# A nanobody against the RNA-binding protein KhpA

Target, KhpA from Acidobacteriaceae: MSDERSIPAVGADDTHTLVTQIARALVDHPEAVLVQAVEREECTILRLHVSESDIGKVIGKQGRTAHSLRTILSAVSMKYHHRYTLDIVENNPAPHAVPAPMMSPEPPA

Starting nanobody: QVQLQESGGGLVQAGGSLRLSCAASGRTSSIKFMGWFRQAPGKEREFVAAVLWSDGFTYNADSVKGRFTISRDNAKNTVSLQMNSLKPEDTAVYYCAATRRYDINEEDYDYWGQGTQVTVSS

The site spanned the target's helical residues Asp13, His16 and Arg24, a strand running from Leu34 to Val38, and an N-terminal stretch around Ser6. Both chains are numbered sequentially, without an antibody numbering scheme. All structures and effects on binding were computed, not measured. Each round was compared with the parent, the best design up to then.

## The CDR3 loop and the CDR2 flank

Round 1 combined Y102S and N105I. Tyr102 had hydrogen-bonded to target Asp13, rested against His16 and paired backbones with Ala37, while Asn105 had met target Pro95 and His96. The pair rendered the binder far less potent in prediction, with no reliable placement on the target. Losing the well-connected tyrosine was a plausible cause, though neither substitution was tested alone.

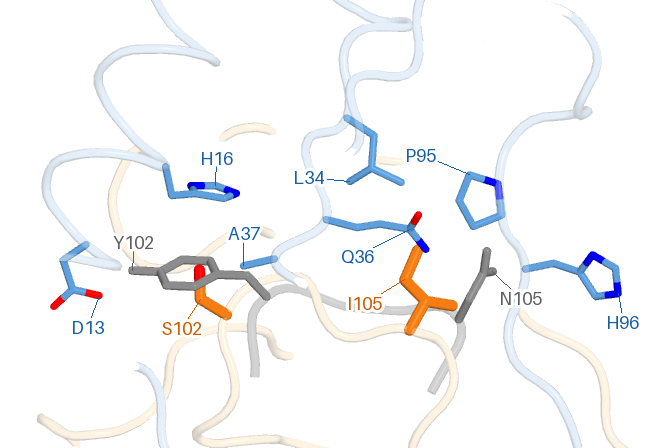
Y102S and N105I overlaid on the parent's pose near target Asp13, His16 and His96, with old side chains gray, new ones orange and target residues blue. The close-ups each come from a single predicted structure, whose polar contacts are dashed; the description keeps to bonds found in a majority of the models.

Round 2 made S30R, D103N and N105E. Ser30 had lacked a stable contact, Asp103 had hydrogen-bonded to target Gln36, and Asn105 had lain against Pro95 and His96. The variant looked like a better predicted binder and became the parent. The new side chains only grazed the target, but the binder resettled: Tyr102 reached target Ala12 and Ile104 gained a backbone hydrogen bond to Gln36, while Asp55 lost its bond to Gln21. The benefit may have come from this reseating.

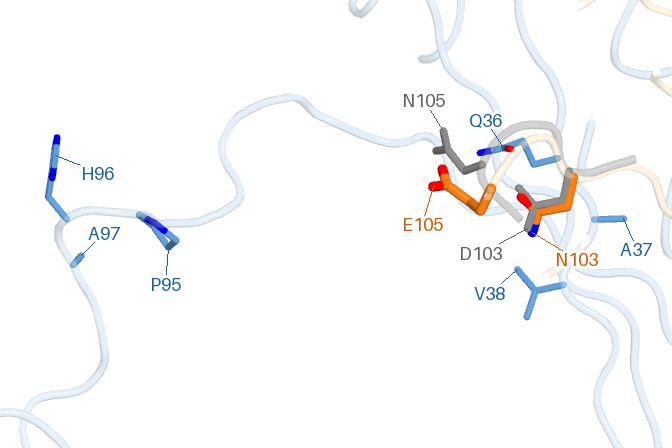
D103N and N105E near target Gln36, Ala37 and His96.

Round 3 tried F57S in CDR2, where the ring had covered target Arg24, Pro30 and Glu31. Predicted affinity trailed the parent's by a wide margin. No dependable complex emerged, suggesting that this parent relied on the ring's packing.

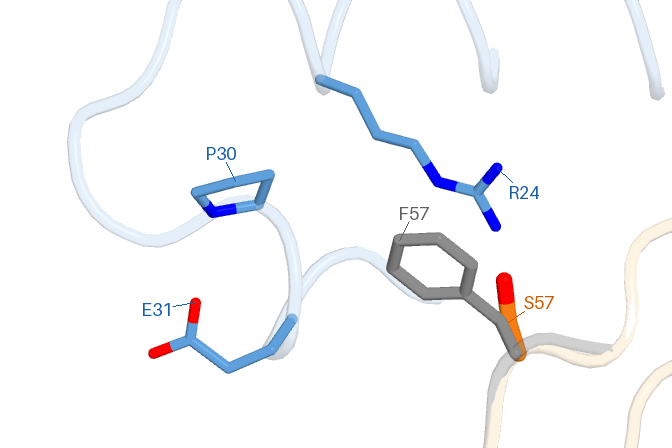
F57S overlaid on the parent's pose beside target Arg24, Pro30 and Glu31.

Round 4 paired R100Y with D108E. Arg100 had brushed target Ser6 and Pro8, and Asp108 had made no lasting contact. The substitutions rendered the binder more potent in the model, and both were carried forward. In an adjusted pose, Tyr100 lay against target Ser6 and Glu108 just reached Arg5. A ring and a longer acid may suit this positively charged stretch, but their contributions were not separated.

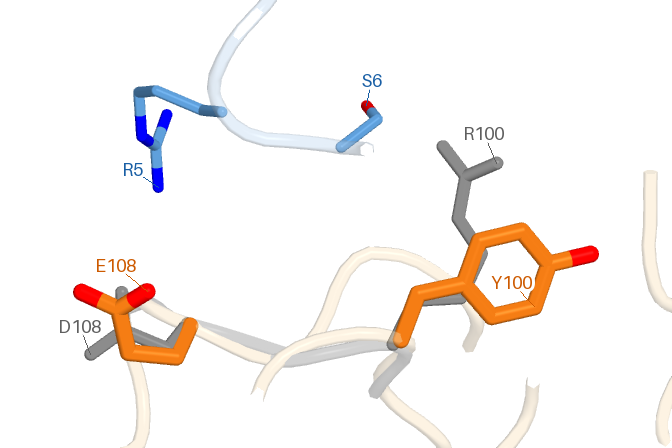
R100Y and D108E near target Arg5 and Ser6, with the old binder overlaid on the new pose.

Round 5 introduced Y100N, Y102H and E107S. Tyr100 had contacted target Ser6, Tyr102 had engaged Ala12, Asp13, His16 and Ala37, and Glu107 had made a backbone hydrogen bond to Arg5. The variant looked like a weaker predicted binder. His102 hydrogen-bonded to target Asp13 and His16 and kept the backbone pairing, but Asn100 and Ser107 disengaged. Loosening the hold on the target's N-terminus may have contributed.

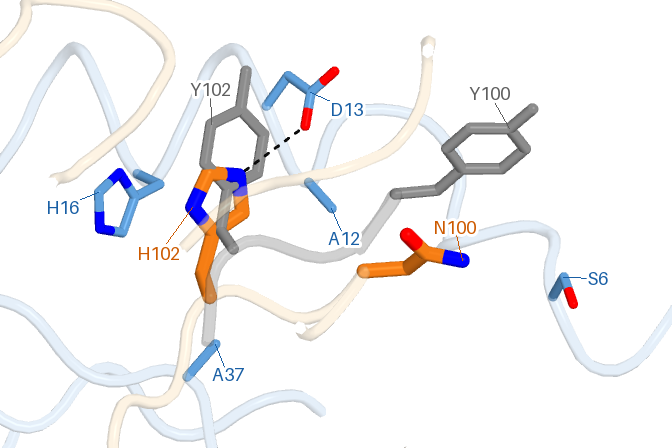
Y100N and Y102H near target Ser6, Asp13 and His16.

## Contacts around His16, Arg5 and Leu34

Round 6 tested L52I, at a residue that had leaned on target His16. Modelled affinity fell far below the parent's. The binder moved, and Ile52 merely skimmed target Arg24. Since the isomers are similarly hydrophobic, branching nearer the backbone probably spoiled the fit.

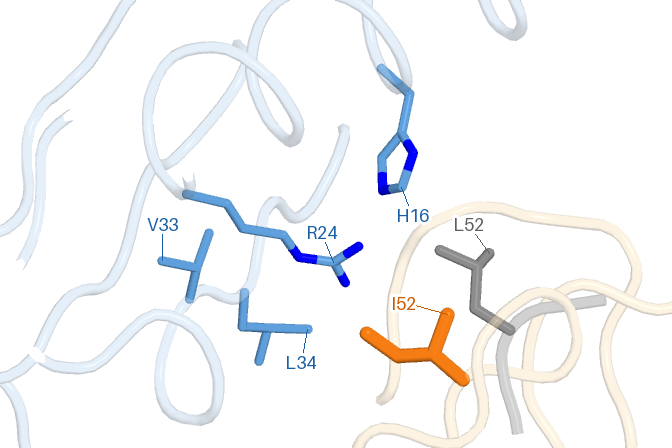
L52I near target His16 and Arg24.

Round 7 made R101S. Arg101 had lain along target Arg5, hydrogen-bonding to its backbone despite their like charges. The substitution rendered the binder less potent in prediction. Ser101 made only glancing contacts, and binder Asn103 lost its hold on target Gln36 and Ala37, although Glu108 and Asp110 gained bonds to Ser6. Arginine's reach apparently outweighed any repulsion.

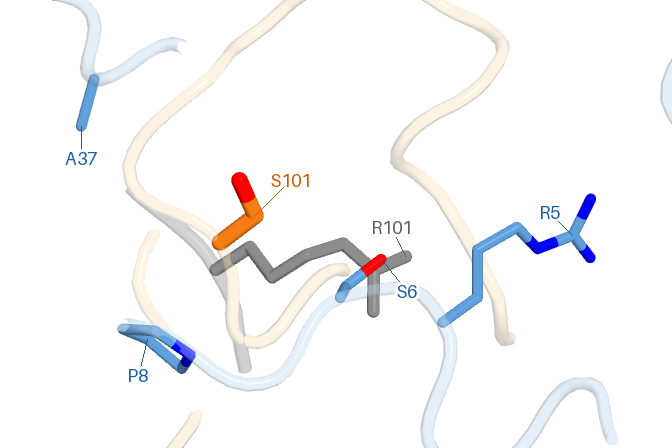
R101S near target Arg5, Ser6 and Ala37.

Round 8 tried F33M in CDR1, where Phe33 had only lightly touched target Leu34. The variant looked like a much worse predicted binder. Met33 found no stable contact and the binder repositioned. So faint a contact did not explain the loss; the ring may instead support the binder's own loops.

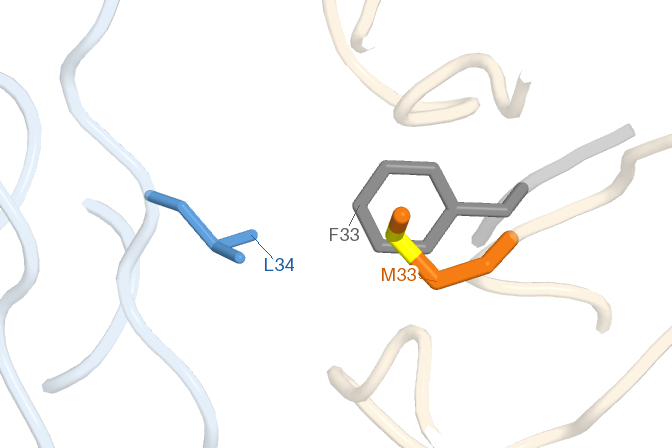
F33M beside target Leu34.

Round 9 tested Y59L. Tyr59 had hydrogen-bonded to the backbone of target Val33 and nestled against Leu34. The affinity computed for the variant trailed the parent's. Leu59 kept the Leu34 contact but could not supply the hydrogen bond, suggesting that hydrophobic packing alone was insufficient.

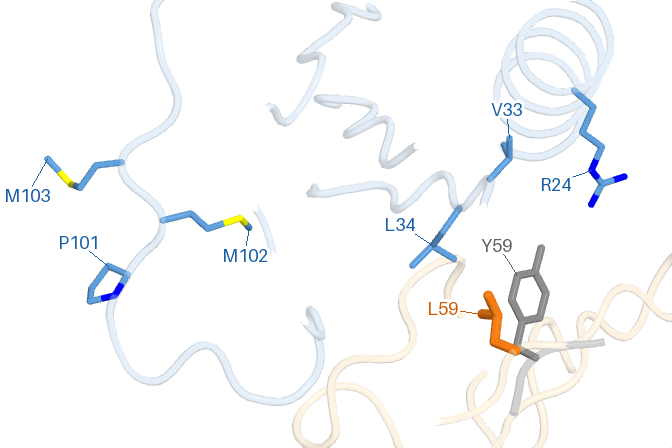
Y59L near target Val33 and Leu34.

## The strand edge and its neighbors

Round 10 restored starting residues through Y100R, N103D and E105N. Tyr100 had met target Ser6, Asn103 had contacted Gln36 and bonded to the Ala37 backbone, and Glu105 had grazed Gln36. The reversions lowered predicted potency. Asp103 hydrogen-bonded to target Gln36, but Arg100 and Asn105 were unengaged and Ile104 lost its backbone bond. This was consistent with the parent's arrangement along the strand being useful.

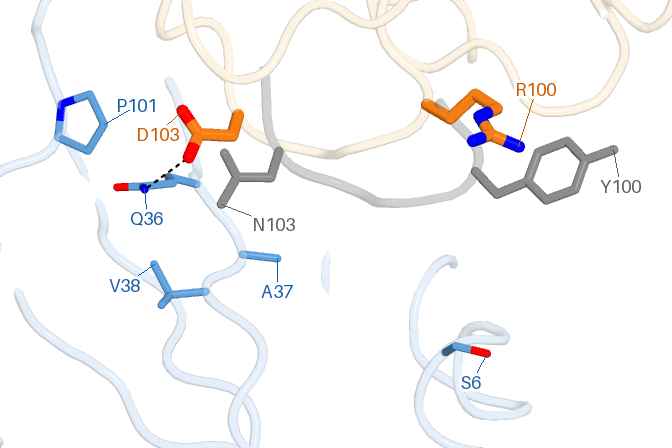
Y100R and N103D near target Ser6, Gln36 and Ala37.

Round 11 combined Y59W, N103Q and E108N. Tyr59 and Asn103 had bonded to the target backbone at Val33 and Ala37 respectively, and Glu108 had brushed Arg5. The variant looked like a poorer binder in the model. Trp59 stayed on target Leu34, Gln103 moved to Val38 and Asn108 disengaged, while Ile104 left Leu34. The larger side chains made neither hydrogen bond to the backbone, a likely cost.

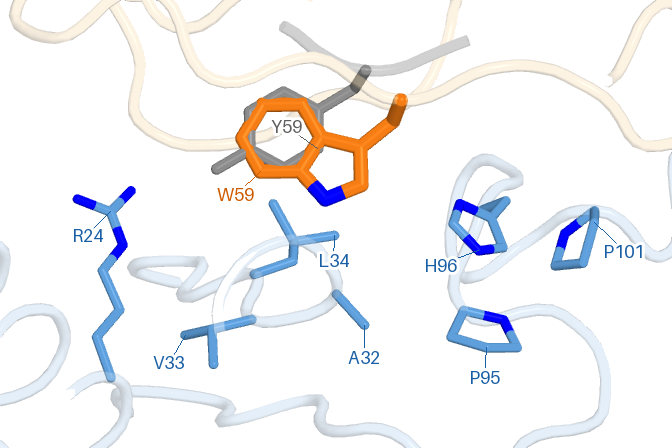
Y59W near target Val33 and Leu34.

Round 12 paired F57Y with Y59I. Phe57 had covered target Arg24, Pro30 and Glu31, and Tyr59 had held Val33 and Leu34. Predicted affinity dropped sharply. Tyr57 slid to target residues 31–34 and Ile59 reached Pro93 and Ala94, while binder residues Leu52, Asn103 and Ile104 lost their packing. The new contacts seemed a poor exchange for the central ones.

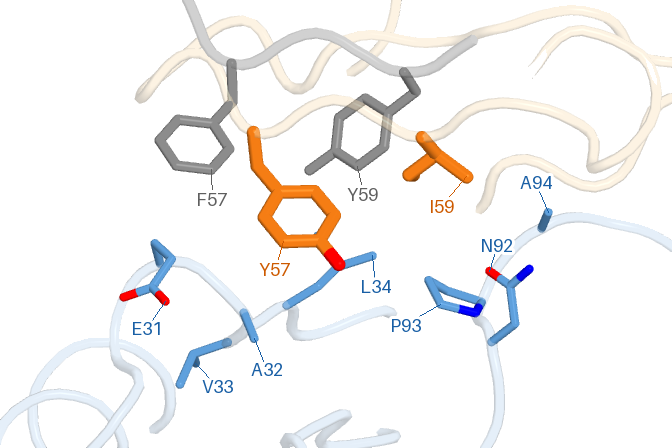
F57Y and Y59I near target Glu31, Leu34 and Pro93.

Round 13 made Y100N and Y102W. Tyr100 had rested on target Ser6, and Tyr102 on Ala12, Asp13 and His16. The pair rendered the binder much less potent in prediction. Trp102 reproduced the tyrosine's contacts, while Asn100 only skimmed target Ser6 and Pro8. The contacts left the size of the loss unexplained.

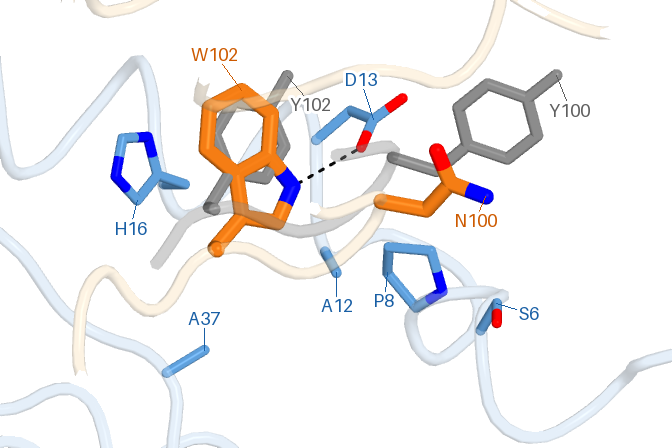
Y100N and Y102W near target Ser6, Asp13 and His16.

Round 14 tried N103R and E105T. Asn103 had engaged target Gln36 and the Ala37 backbone, while Glu105 had lightly met Gln36. The variant looked like a far weaker predicted binder. Arg103 lay across target Ala37 and Val38 without the hydrogen bond, and Thr105 remained marginal. As with glutamine, a longer side chain at 103 may have overshot the strand edge.

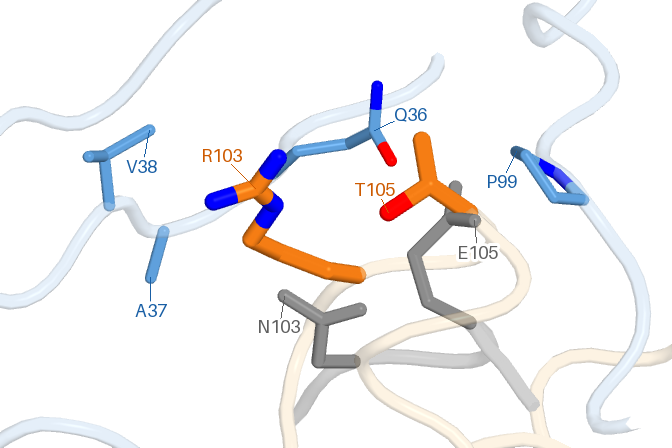
N103R and E105T near target Gln36, Ala37 and Val38.

## Asp13 and the CDR2 face

Round 15 combined K32E, Y102L and D110G. Lys32 had formed a salt bridge with target Asp13, Tyr102 had hydrogen-bonded to the same acid, and Asp110 had grazed Ser6. Computed affinity lagged far behind the parent's, and no credible binding geometry was found. Removing both partners of Asp13 while adding a negative charge nearby was the likely problem.

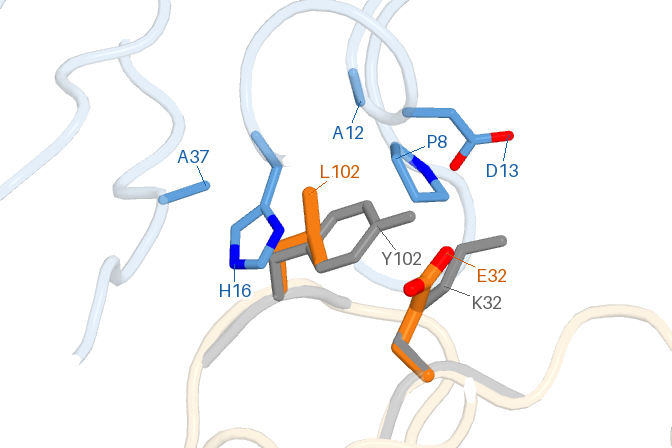
K32E and Y102L overlaid on the parent's pose near target Asp13 and His16.

Round 16 paired F33M with F57W. Phe33 had brushed target Leu34, and Phe57 had covered Arg24, Pro30 and Glu31. The substitutions rendered the binder far less potent in the model. Trp57 kept those contacts, while Met33 again disengaged. Because F33M alone had also been very costly, the tryptophan could not be judged.

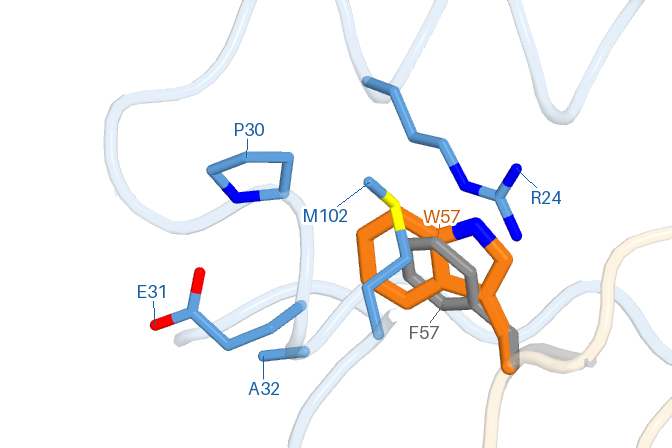
F57W near target Arg24, Pro30 and Glu31, with the old binder overlaid on the new pose.

Round 17 applied F57S to the current parent, whose ring still lay on target Arg24, Pro30 and Glu31. The variant looked like a better predicted binder and became the parent. The binder shifted, and Ser57 hydrogen-bonded to target Arg24. Only R100Y and D108E distinguished this variant from that of round 3, so they may have steadied the complex enough for a polar contact to replace the ring.

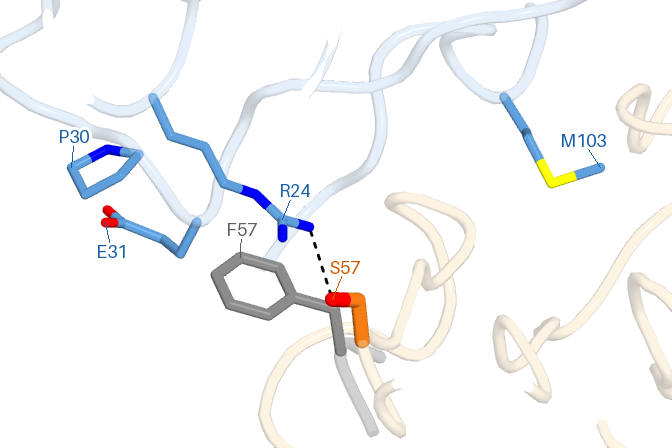
F57S beside target Arg24, Pro30 and Glu31.

Round 18 tested L52N, again at the leucine resting on target His16. Predicted affinity trailed the parent's badly. Asn52 scarcely reached His16, and binder Arg101 lost its bond to target Arg5. Together with L52I, this suggested that the position needs leucine's shape as well as its nonpolar surface.

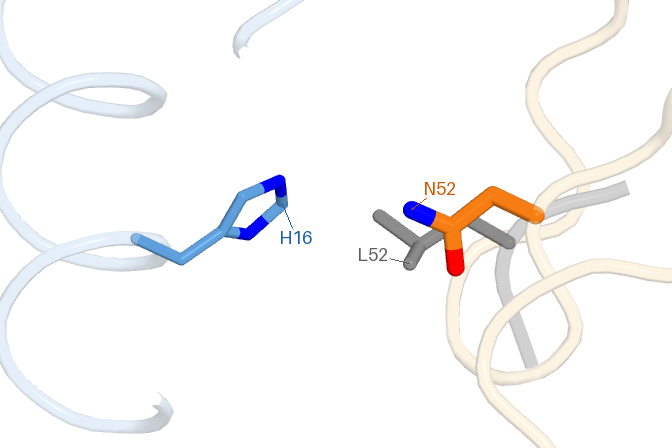
L52N beside target His16.

Round 19 made R30S, S57F and E105P. Arg30 had grazed target Ile7, Ser57 had bonded to Arg24, and Glu105 had brushed Gln36. The set rendered the binder less potent in prediction. Ser30 disengaged, Phe57 returned to target Arg24 and Glu31, and Pro105 met Leu34. Binder residues Arg101, Tyr102 and Asn103 lost contacts with target Arg5, Ala12 and Gln36 respectively, so a disturbed CDR3 may have shared the blame with the restored ring.

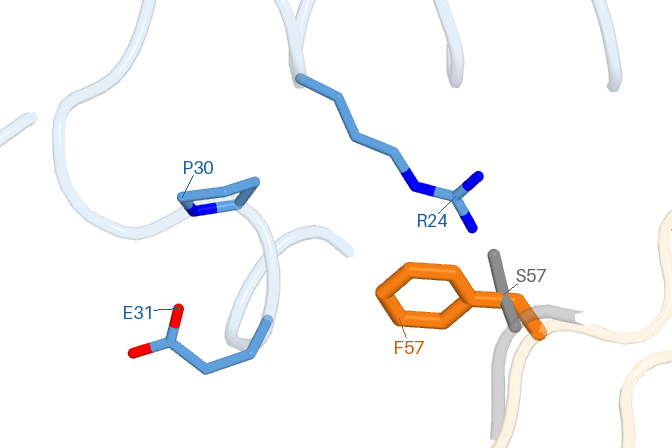
S57F near target Arg24, Pro30 and Glu31.

## What the predictions favor

The best design came from round 17 and carried S30R, F57S, R100Y, D103N, N105E and D108E. It was predicted to bind far better than the starting nanobody, with moderate confidence in the modelled interface.

Final nanobody: QVQLQESGGGLVQAGGSLRLSCAASGRTSRIKFMGWFRQAPGKEREFVAAVLWSDGSTYNADSVKGRFTISRDNAKNTVSLQMNSLKPEDTAVYYCAATYRYNIEEEEYDYWGQGTQVTVSS

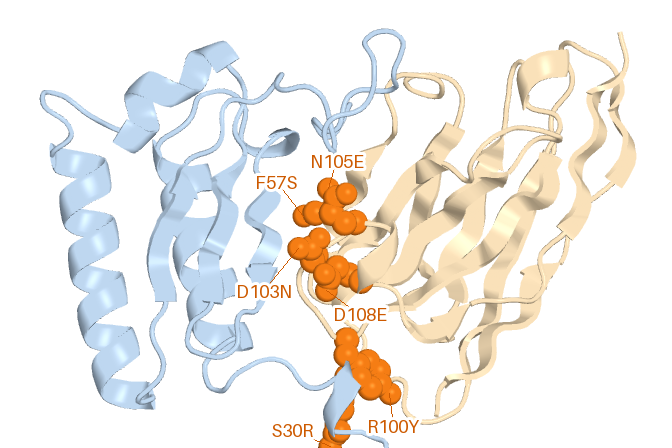
The whole final complex, with the target pale blue, the binder pale orange and side chains that differ from the start as orange spheres.

The predictions favored a CDR3 that spans the target's helix and strand. Tyr102 offered a ring to His16 and a hydrogen bond to Asp13, which also paired with the binder's positive Lys32. Short, polar Asn103 and hydrophobic Ile104 followed the strand, while Tyr100, Arg101 and Asp110 held target Arg5 and Ser6. In CDR2, the models favored leucine at 52 against target His16, an acid at 55 facing Arg24, and tyrosine at 59 to combine packing with a hydrogen bond to the backbone. Serine at 57 was preferred only with Tyr100 and Glu108 present.

The clearest things to avoid, each tested alone, were isoleucine or asparagine at 52, methionine at 33, leucine at 59 and serine at 101. Replacing Tyr102, lengthening residue 103 and placing an acid at 32 also accompanied weaker predicted binding, though only in combination with other substitutions.